The target is an archaeal transcription regulator PadR N-terminal domain-containing protein.

Target sequence: MKKGSVQLCLLALVAKEQKYGFQIVKELRELSNGFFDLKEGTLYPALRRLEERGFVESRWVEPETGVPRKYYRITDRGRRALAEATEVWDRMTAGTRRVLEGAR

Starting nanobody, numbered sequentially along its chain: EVQLVESGGGLVQPGGSLRLSCAASGRIGDFLSMAWYRQAPGKGRELVAGILSYGATEYADSVKGRFTISRDNAKNTLYLQMNSLRPEDTAVYYCAAGNLSGDPGILKYPRLYDYWGQGTLVTVSS

Backbone model:
């Protein structure tokens, strides 16, 4: 459950603009009010899986000082996947909420 | 004043094996990245294998399946097991360590590493 939500969130974040790993972790934590606080060992495999499916692509950007950053951006296929996953998420969330309220 | 000291180099026949060790004067777990690089005569320094503190590794394509990087925080040591050695593996091998992490691909960038050892020579020759 939480794993599928993470992939949806990662797609949504990079759909707005390309980002590198630290930006993604920071924004995810801030927007979720701390609910999602990913470690590198979770983040980078998730991003790799999205790239392997063709939902994101990446490029290295080399700064004048320091080490290169790998930026991720959403692909057209990724945008379609994001739209479909968002619709499924909305239906699932609404349905679950109705069950929880009815069981009270 | 971190010091990295490599050992285990030497002369070996093609097909042979060697195990390189890198002893760190600081705690090995303090480093977010560690790697083995090598430099053959007339060539640039290239990544052989790297490891990040969260466990991710990278290997040069030319050594995949033959070399294994590992770290032992209790012994404060980084290792490189080199099997099925070939003449083209002949080089000076350097241990490197750094305080930055990221995507595993970052391991191939020498700027990642703040500390470098003096190197140990590996010669693969009949």
């Amino acid at each position: 459950m939480k794993k599928g939500s993470v992939q949806l969130c990662l797609l949504a974040l990079v759909a707005k603009e390309q980002k590198y790993g630290f930006q993604i972790v920071k924004e995810l934590r801030e927007l979720s009010n701390g609910f999602f606080d990913l470690k590198e060992g979770t983040l980078y495999p998730a991003l790799r899986r999205l790239e392997e499916r063709g939902f994101v692509e990446s490029r290295w950007v080399e700064p004048e000082t320091g080490v290169p950053r790998k930026y991720y951006r959403i692909t057209d296929r990724g945008r379609r996947a994001l739209a479909e996953a968002t619709e499924v998420w909305d239906r699932m969330t609404a349905g679950t909420r109705r069950v929880l309220e009815g069981a009270r | 004043e971190v010091q990295l000291v490599e050992s285990g180099g030497g002369l070996v026949q093609p097909g042979g094996s060697l195990r390189l060790s890198c002893a760190a004067s600081g705690r090995i777990g303090d480093f977010l990245s560690m790697a083995w690089y090598r430099q053959a005569p007339g060539k640039g320094r290239e990544l052989v294998a790297g490891i990040l503190s969260y466990g991710a590794t990278e290997y040069a394509d030319s050594v995949k399946g033959r070399f294994t990087i590992s770290r032992d925080n209790a012994k404060n040591t980084l290792y490189l097991q080199m099997n099925s050695l070939r003449p083209e593996d002949t080089a000076v091998y350097y241990c490197a360590a750094g305080n930055l992490s990221g995507d595993p691909g970052i391991l191939k960038y020498p700027r990642l590493y703040d500390y470098w050892g003096q190197g140990t020579l590996v010669t693969v020759s009949s």

All structures and outcomes described here are computed predictions, and none comes from an experiment.

The first design changes the nanobody's leucine 100 to threonine in CDR3, the third binding loop, where the leucine rests against Val67 in a loop of the target. The replacement is predicted to boost binding, and this design becomes the running best. Thr100 keeps the contact with Val67, so the gain involves no new partner. A shorter side chain that branches close to the backbone may fit the space better or steady CDR3.

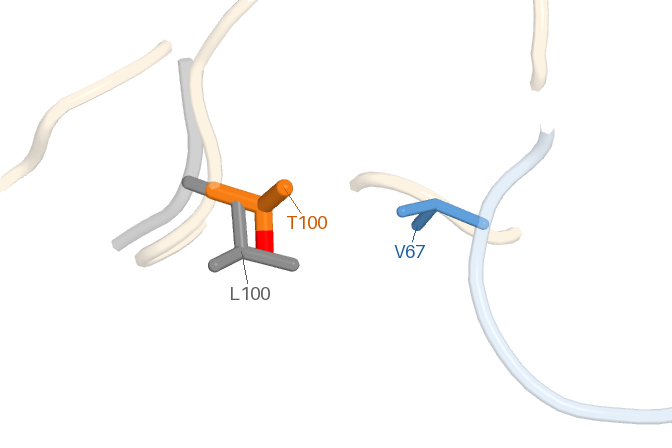
Leucine 100 to threonine beside target Val67, with the old side chain in gray, the new one in orange and the target in blue. Dashes in these pictures mark polar contacts in a single prediction; some don't hold up in repeat predictions, and the text doesn't count them.

With Thr100 in place, the next design changes glycine 105 to glutamate, at a point where CDR3 only grazes Trp60 on a strand of the target. This is predicted to diminish binding, so the glycine stays. Glu105 forms a hydrogen bond to Trp60 and a salt bridge with the target's Lys70, which look favorable and do not explain the loss. One possibility is that they fail to repay the cost of drawing a charged group out of water.

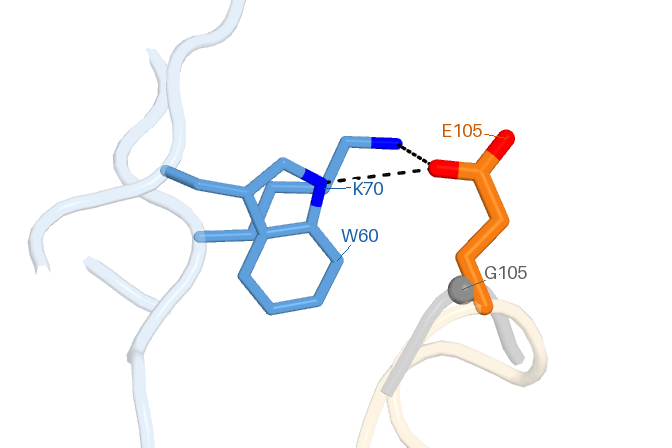
Glycine 105 to glutamate, shown with target Trp60 and Lys70.

Farther along CDR3, changing leucine 112 to arginine alters another side chain that lies against the target's Val67. The replacement is predicted to diminish binding and is set aside. Arg112 still meets Val67 and hydrogen bonds to the backbone of target Gly66, while the binder's Gly102 gains a backbone hydrogen bond to target Glu40. However, the binder's Arg111 loses its hydrogen bonds to the backbone of target Pro63 and Gly66. The new arginine may be displacing a neighbor that holds this loop better.

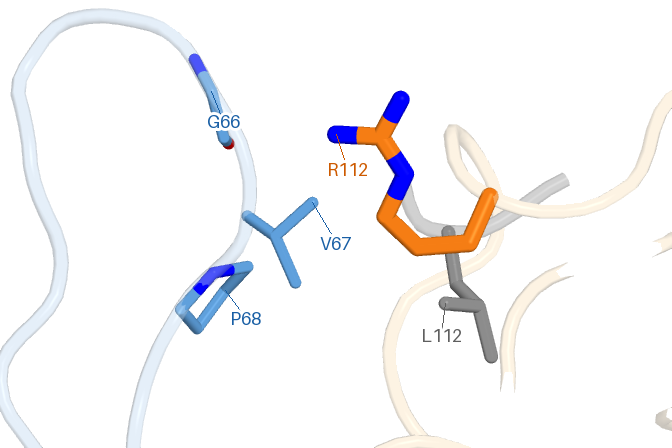
Leucine 112 to arginine beside Gly66, Val67 and Pro68 of the target.

An aromatic ring in CDR3 sits against the target's Trp60, Glu62 and Pro68, and changing tyrosine 109 to phenylalanine removes only its hydroxyl group. The change is predicted to boost binding and joins Thr100 in the running best. Phe109 has the same partners, although the binder's Ile106 loses touch with target Val67. The ring appears to be what this patch needs, and it may be easier to bury without a polar group attached.

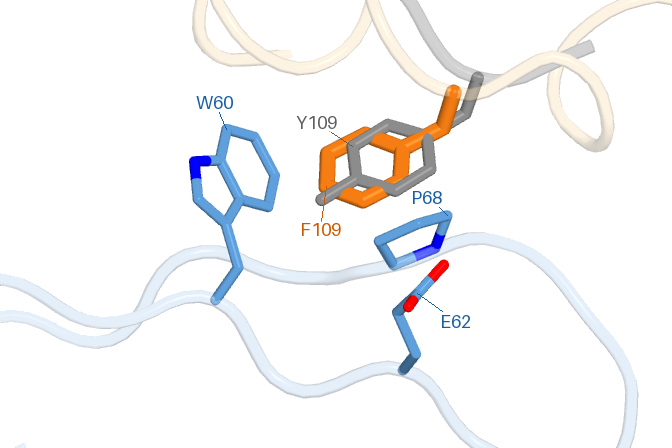
Tyrosine 109 to phenylalanine among target Trp60, Glu62 and Pro68.

The following design changes leucine 112 to valine. In the running best, this CDR3 leucine makes only glancing contact with the target's Val67. Valine is predicted to boost binding, and it is carried forward with Thr100 and Phe109. Val112 merely brushes the target's Pro68, so direct contacts do not account for the gain. A compact residue at the edge of the interface may let the neighboring parts of the loop settle more easily.

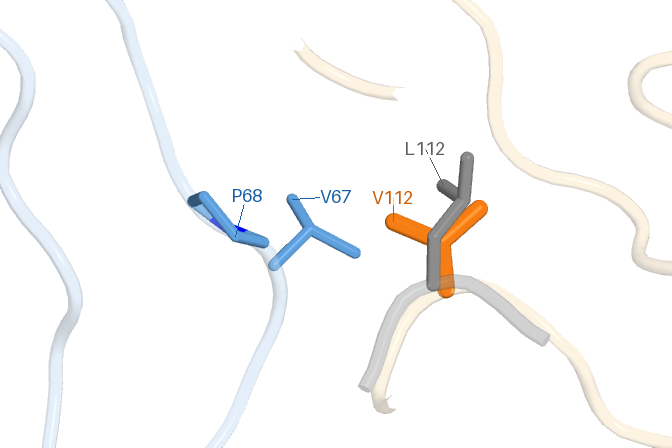
Leucine 112 to valine near target Val67 and Pro68.

Changing glycine 102 to phenylalanine adds a ring where the CDR3 backbone hydrogen bonds to Glu40, on a helix of the target. The replacement is predicted to diminish binding greatly, and the running best stands. No reliable arrangement of the complex emerges, so the new contacts are unknown. A plausible reading is that a rigid ring cannot be accommodated where the backbone comes so close to the target.

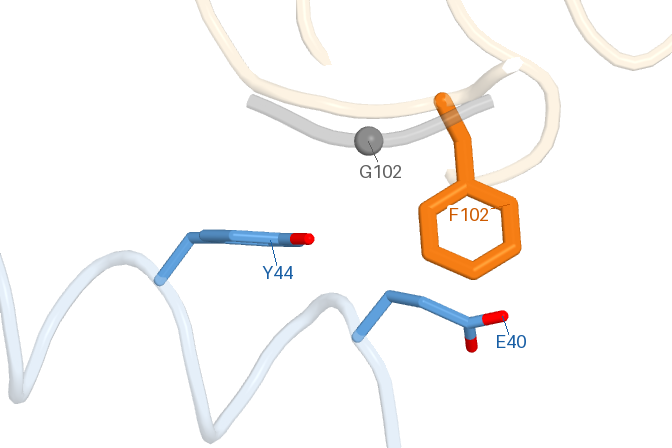
Glycine 102 to phenylalanine, shown with target Glu40 and Tyr44.

Another CDR3 design changes isoleucine 106 to tryptophan, enlarging a side chain that leans on the target's Trp60. This is predicted to diminish binding sharply, and the isoleucine is retained. The nanobody can no longer be placed on the target with confidence. Tryptophan rings can stack well when they have room, but the space beside Trp60 may suit only a smaller hydrophobic group.

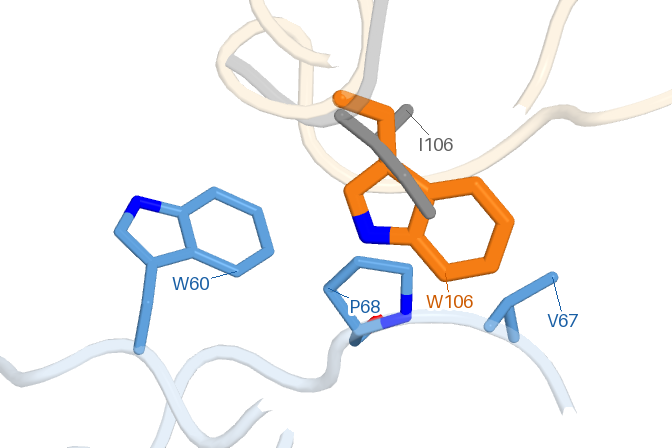
Isoleucine 106 to tryptophan with Trp60, Val67 and Pro68 of the target.

Next door, changing glycine 105 to phenylalanine puts an aromatic side chain where CDR3 skims the target's Trp60. The ring is predicted to diminish binding by a wide margin and is not kept. The modelled complex is too uncertain to assign contacts. The phenylalanine may crowd Trp60, or it may disturb the loop shape that presents the binder's Asp103 and Ile106 to the target.

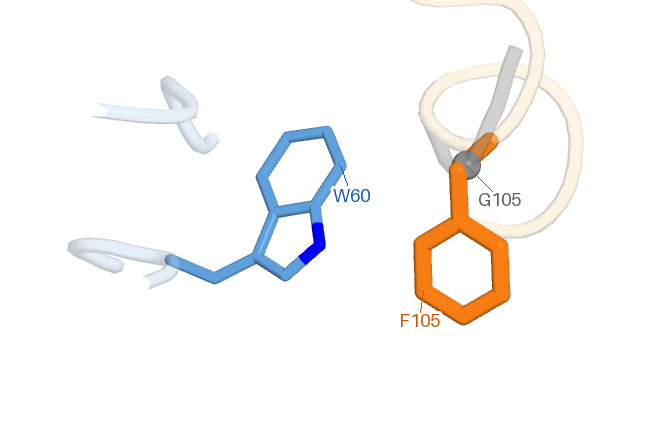
Glycine 105 to phenylalanine beside target Trp60.

The next replacement, threonine 100 to isoleucine, affects the CDR3 residue that lies against the target's Val67. It is predicted to leave binding about the same, so Thr100 remains. Ile100 also touches Val67, and the binder's Arg111 gains a hydrogen bond to the backbone of target Glu64. Threonine and isoleucine both branch at the first side-chain carbon, whereas leucine branches one carbon farther out. Their similar showing suggests that this shape matters more than the threonine hydroxyl.

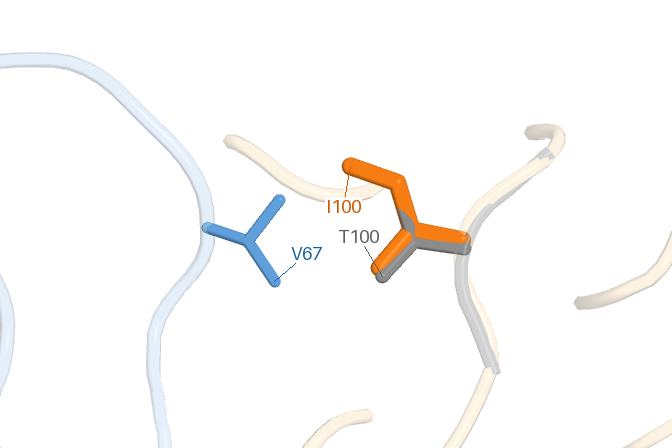
Threonine 100 to isoleucine next to target Val67.

In CDR2, the second binding loop, changing tyrosine 54 to leucine removes a ring that covers Glu40 and Gly41 on the target's helix. Leucine is predicted to diminish binding greatly, and the tyrosine stays. Leu54 reaches Glu40 but not Gly41, and the binder's Gly102 loses its backbone hydrogen bond to Glu40. New contacts, from binder Pro104 to target Tyr44 and from binder Arg111 to the backbone of target Glu64, evidently do not compensate. Because glycine leaves the helix backbone exposed, a flat ring probably covers this surface better than a branched chain can.

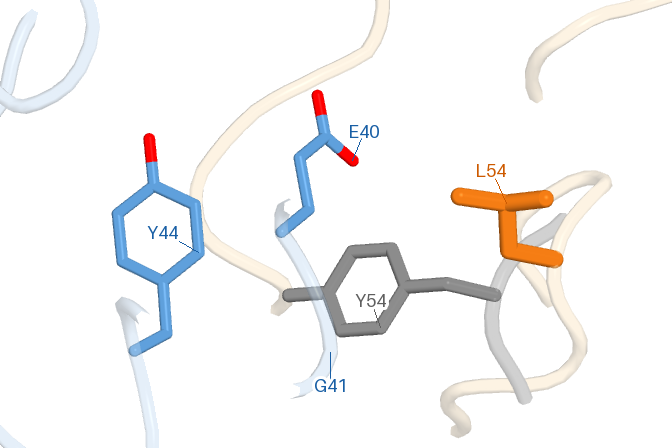
Tyrosine 54 to leucine, shown with target Glu40, Gly41 and Tyr44.

The replacement of glycine 105 to glutamate now recurs in a running best that has acquired Phe109 and Val112, with the glycine still in faint contact with the target's Trp60. This time binding is predicted to be essentially unchanged, and Gly105 is kept. Glu105 lies against Trp60, hydrogen bonds to it and forms a salt bridge with target Lys70. Meanwhile, the binder's Arg111 loses its packing and salt bridge with target Glu62, so gains and losses may cancel. The effect of a replacement can thus depend on the sequence around it.

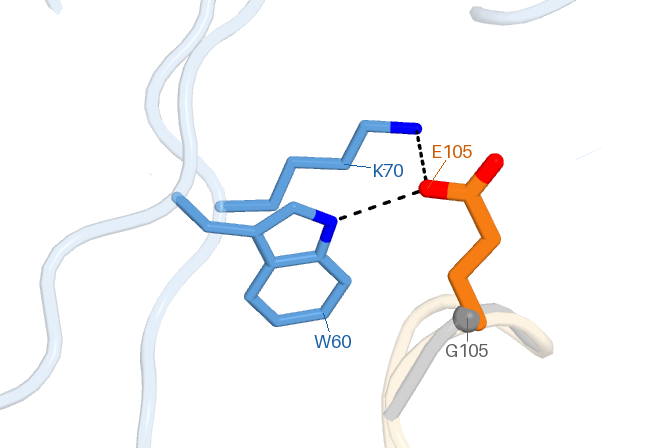
Glycine 105 to glutamate with the target's Trp60 and Lys70.

Changing tyrosine 54 to asparagine puts a short polar group in place of the CDR2 ring that rests on the target's Glu40 and Gly41. The replacement is predicted to diminish binding severely and is dropped. Asn54 makes only marginal contact with either residue. Since both a nonpolar and a polar substitute fall short, the reach and broad face of tyrosine seem to be what counts.

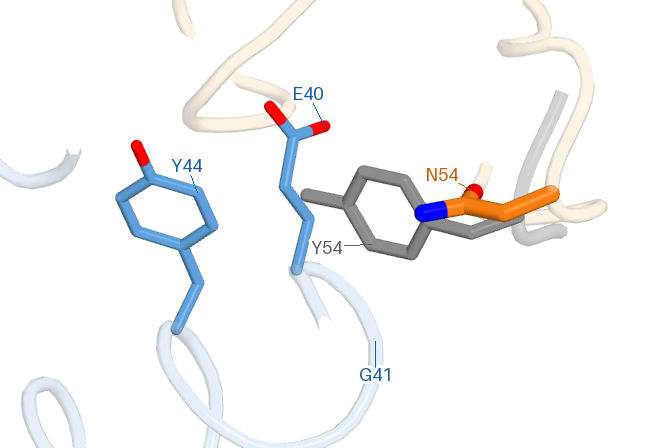
Tyrosine 54 to asparagine near Glu40, Gly41 and Tyr44 of the target.

Back in CDR3, a design changes serine 101 to proline, where the serine hydrogen bonds to the target's Glu40. Proline is predicted to diminish binding greatly, leaving the running best as it is. Pro101 hardly reaches Glu40 and the hydrogen bond is gone, although binder Ile106 now meets target Pro68 and binder Arg111 bonds to the backbone of target Glu64. Proline has neither a hydroxyl nor a backbone amide hydrogen to offer a carboxylate. That is a likely cause of the loss, and its ring may also constrain the loop unfavorably.

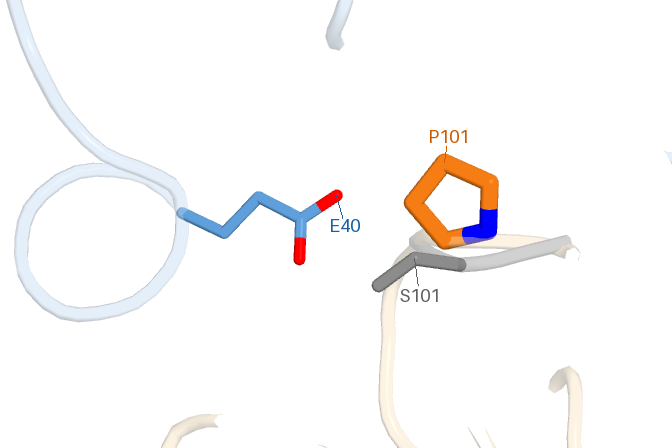
Serine 101 to proline beside target Glu40.

At the adjacent position, changing glycine 102 to tryptophan places the largest side chain on a residue whose backbone bonds to the target's Glu40. This is predicted to diminish binding steeply, and the glycine is retained. As with phenylalanine, the prediction yields no trustworthy placement of the nanobody. Together these designs suggest that bulky aromatic groups do not fit this part of CDR3.

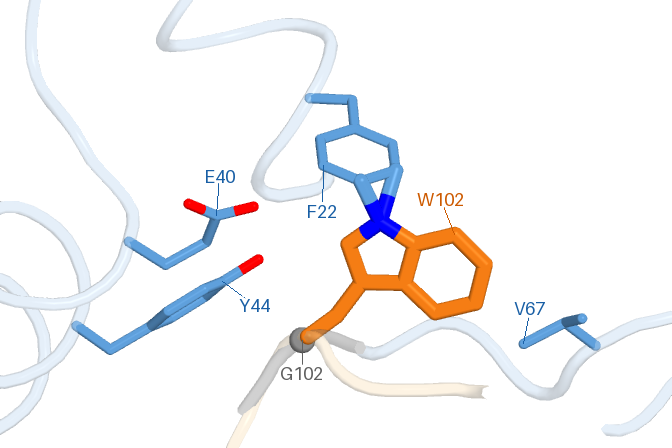
Glycine 102 to tryptophan, shown with target Phe22, Glu40, Tyr44 and Val67.

The next design changes aspartate 103 to methionine. This CDR3 aspartate nestles among the target's Tyr44, Trp60 and Lys70, forming a salt bridge with the lysine and a hydrogen bond to target Tyr72. Methionine is predicted to diminish binding greatly and is not adopted. Met103 still contacts Tyr44, Trp60 and Lys70 and adds target Arg69, but the salt bridge and hydrogen bond disappear.

The surrounding contacts shift as well. The binder's Tyr54 and Pro104 come against target Tyr44, and the Pro104 backbone bonds to target Lys70, while binder Thr100 and Arg111 lose their packing against target Val67 and Glu62, respectively. Filling the site is apparently no substitute for pairing its charged and polar groups.

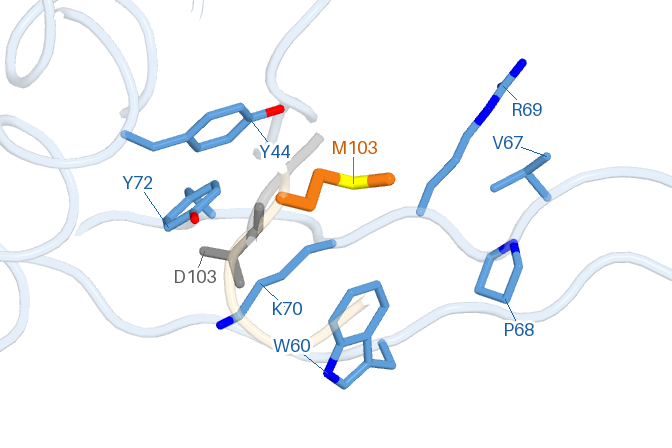
Aspartate 103 to methionine among target residues including Tyr44, Trp60, Arg69, Lys70 and Tyr72.

Changing aspartate 103 to leucine keeps roughly the same branched outline but removes the carboxylate that engages the target's Lys70 and Tyr72. The replacement is predicted to diminish binding severely, so Asp103 stays. The complex is too poorly defined for its contacts to be read. Leucine can form neither of the polar links, which supports the inference that this site needs more than a matching shape.

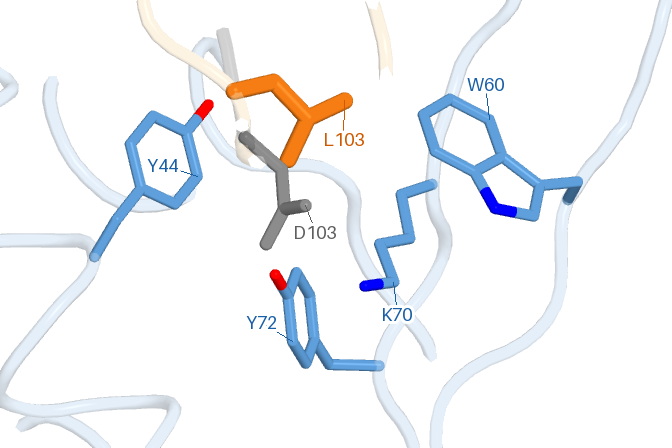
Aspartate 103 to leucine with target Tyr44, Trp60, Lys70 and Tyr72.

A change of aspartate 103 to lysine reverses the charge of the CDR3 residue paired with the target's Lys70 and Tyr72. It is predicted to diminish binding greatly and is set aside. No dependable bound structure results. The likely difficulty is that a long, positive side chain would face the positive Lys70, turning an attraction into a repulsion.

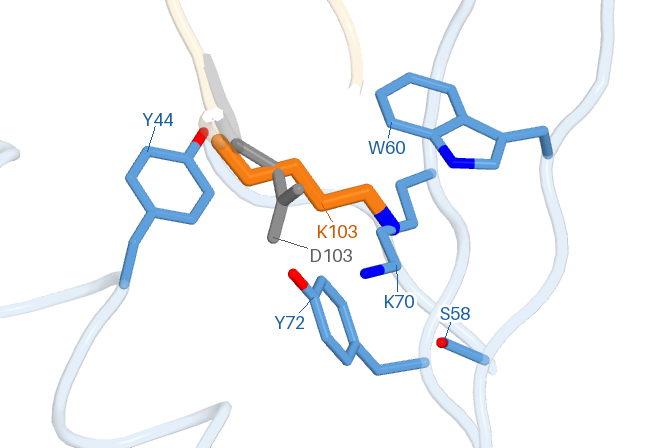
Aspartate 103 to lysine, laid onto the earlier design's pose, with target Tyr44, Ser58, Trp60, Lys70 and Tyr72.

Changing glycine 102 to glutamine adds a flexible polar side chain where the CDR3 backbone bonds to the target's Glu40. Binding is predicted to stay about level, and the running best keeps its glycine. Gln102 lies against the target's Tyr44 and Trp60 and hydrogen bonds to the backbone of its Pro68 and Lys70. The binder's Ile106 gains contact with Pro68, but its Asp103 loses the hydrogen bond to target Tyr72, which may offset the gains. Position 102 can therefore carry a side chain, and glutamine probably bends into a space that rigid rings cannot use.

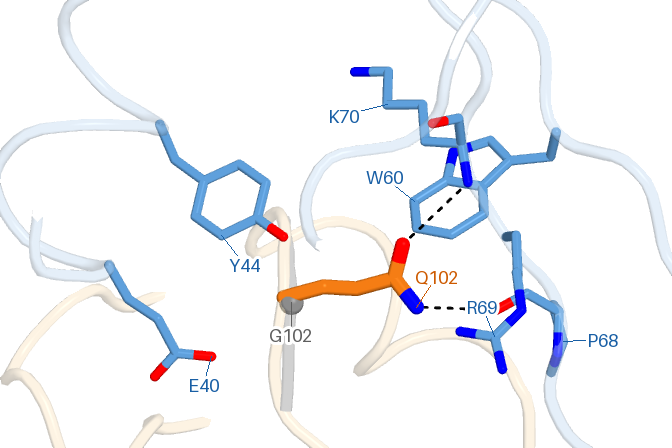
Glycine 102 to glutamine among target Glu40, Tyr44, Trp60, Pro68, Arg69 and Lys70.

The best design overall combines leucine 100 to threonine, tyrosine 109 to phenylalanine and leucine 112 to valine. Together these replacements are predicted to boost binding greatly over the start, and the interface is modelled with moderate confidence.

Final sequence: EVQLVESGGGLVQPGGSLRLSCAASGRIGDFLSMAWYRQAPGKGRELVAGILSYGATEYADSVKGRFTISRDNAKNTLYLQMNSLRPEDTAVYYCAAGNTSGDPGILKFPRVYDYWGQGTLVTVSS

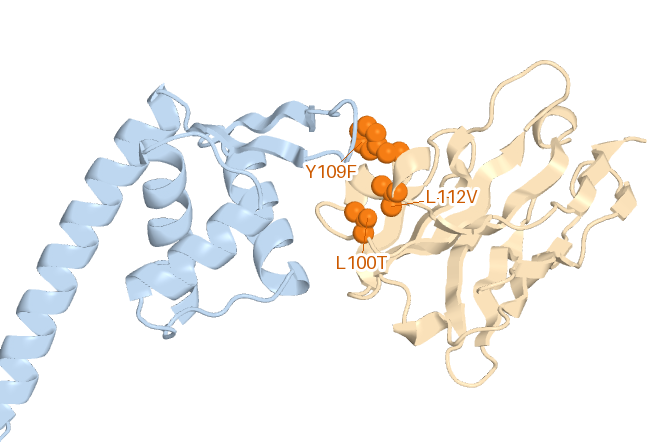
The whole final complex, with the target in pale blue, the binder in pale orange and the side chains that differ from the start as orange spheres.

For this target, the predictions favor a binder with aspartate at 103, pairing with the target's Lys70 and Tyr72 beside its Tyr44 and Trp60. At the target's helix, they favor tyrosine at binder position 54 over Glu40 and Gly41, with the binder's Ser101 and Gly102 backbone hydrogen bonding to Glu40. The target's Trp60 is best served by the binder's Ile106 and Phe109, and the target loop from Glu62 to Gly66 is held by the binder's Arg111, although no replacement tests that arginine directly. Side chains that branch near the backbone are preferred beside this loop, with threonine or isoleucine at binder position 100 and valine at 112.

In the binder, the predictions disfavor aromatic bulk at 102, 105 and 106, proline at 101, arginine at 112, smaller non-aromatic residues at 54, and nonpolar or positive residues at 103. Extra polar contacts from glutamine at 102 or glutamate at 105 bring no predicted advantage over glycine, so a new contact is best weighed against those it may displace.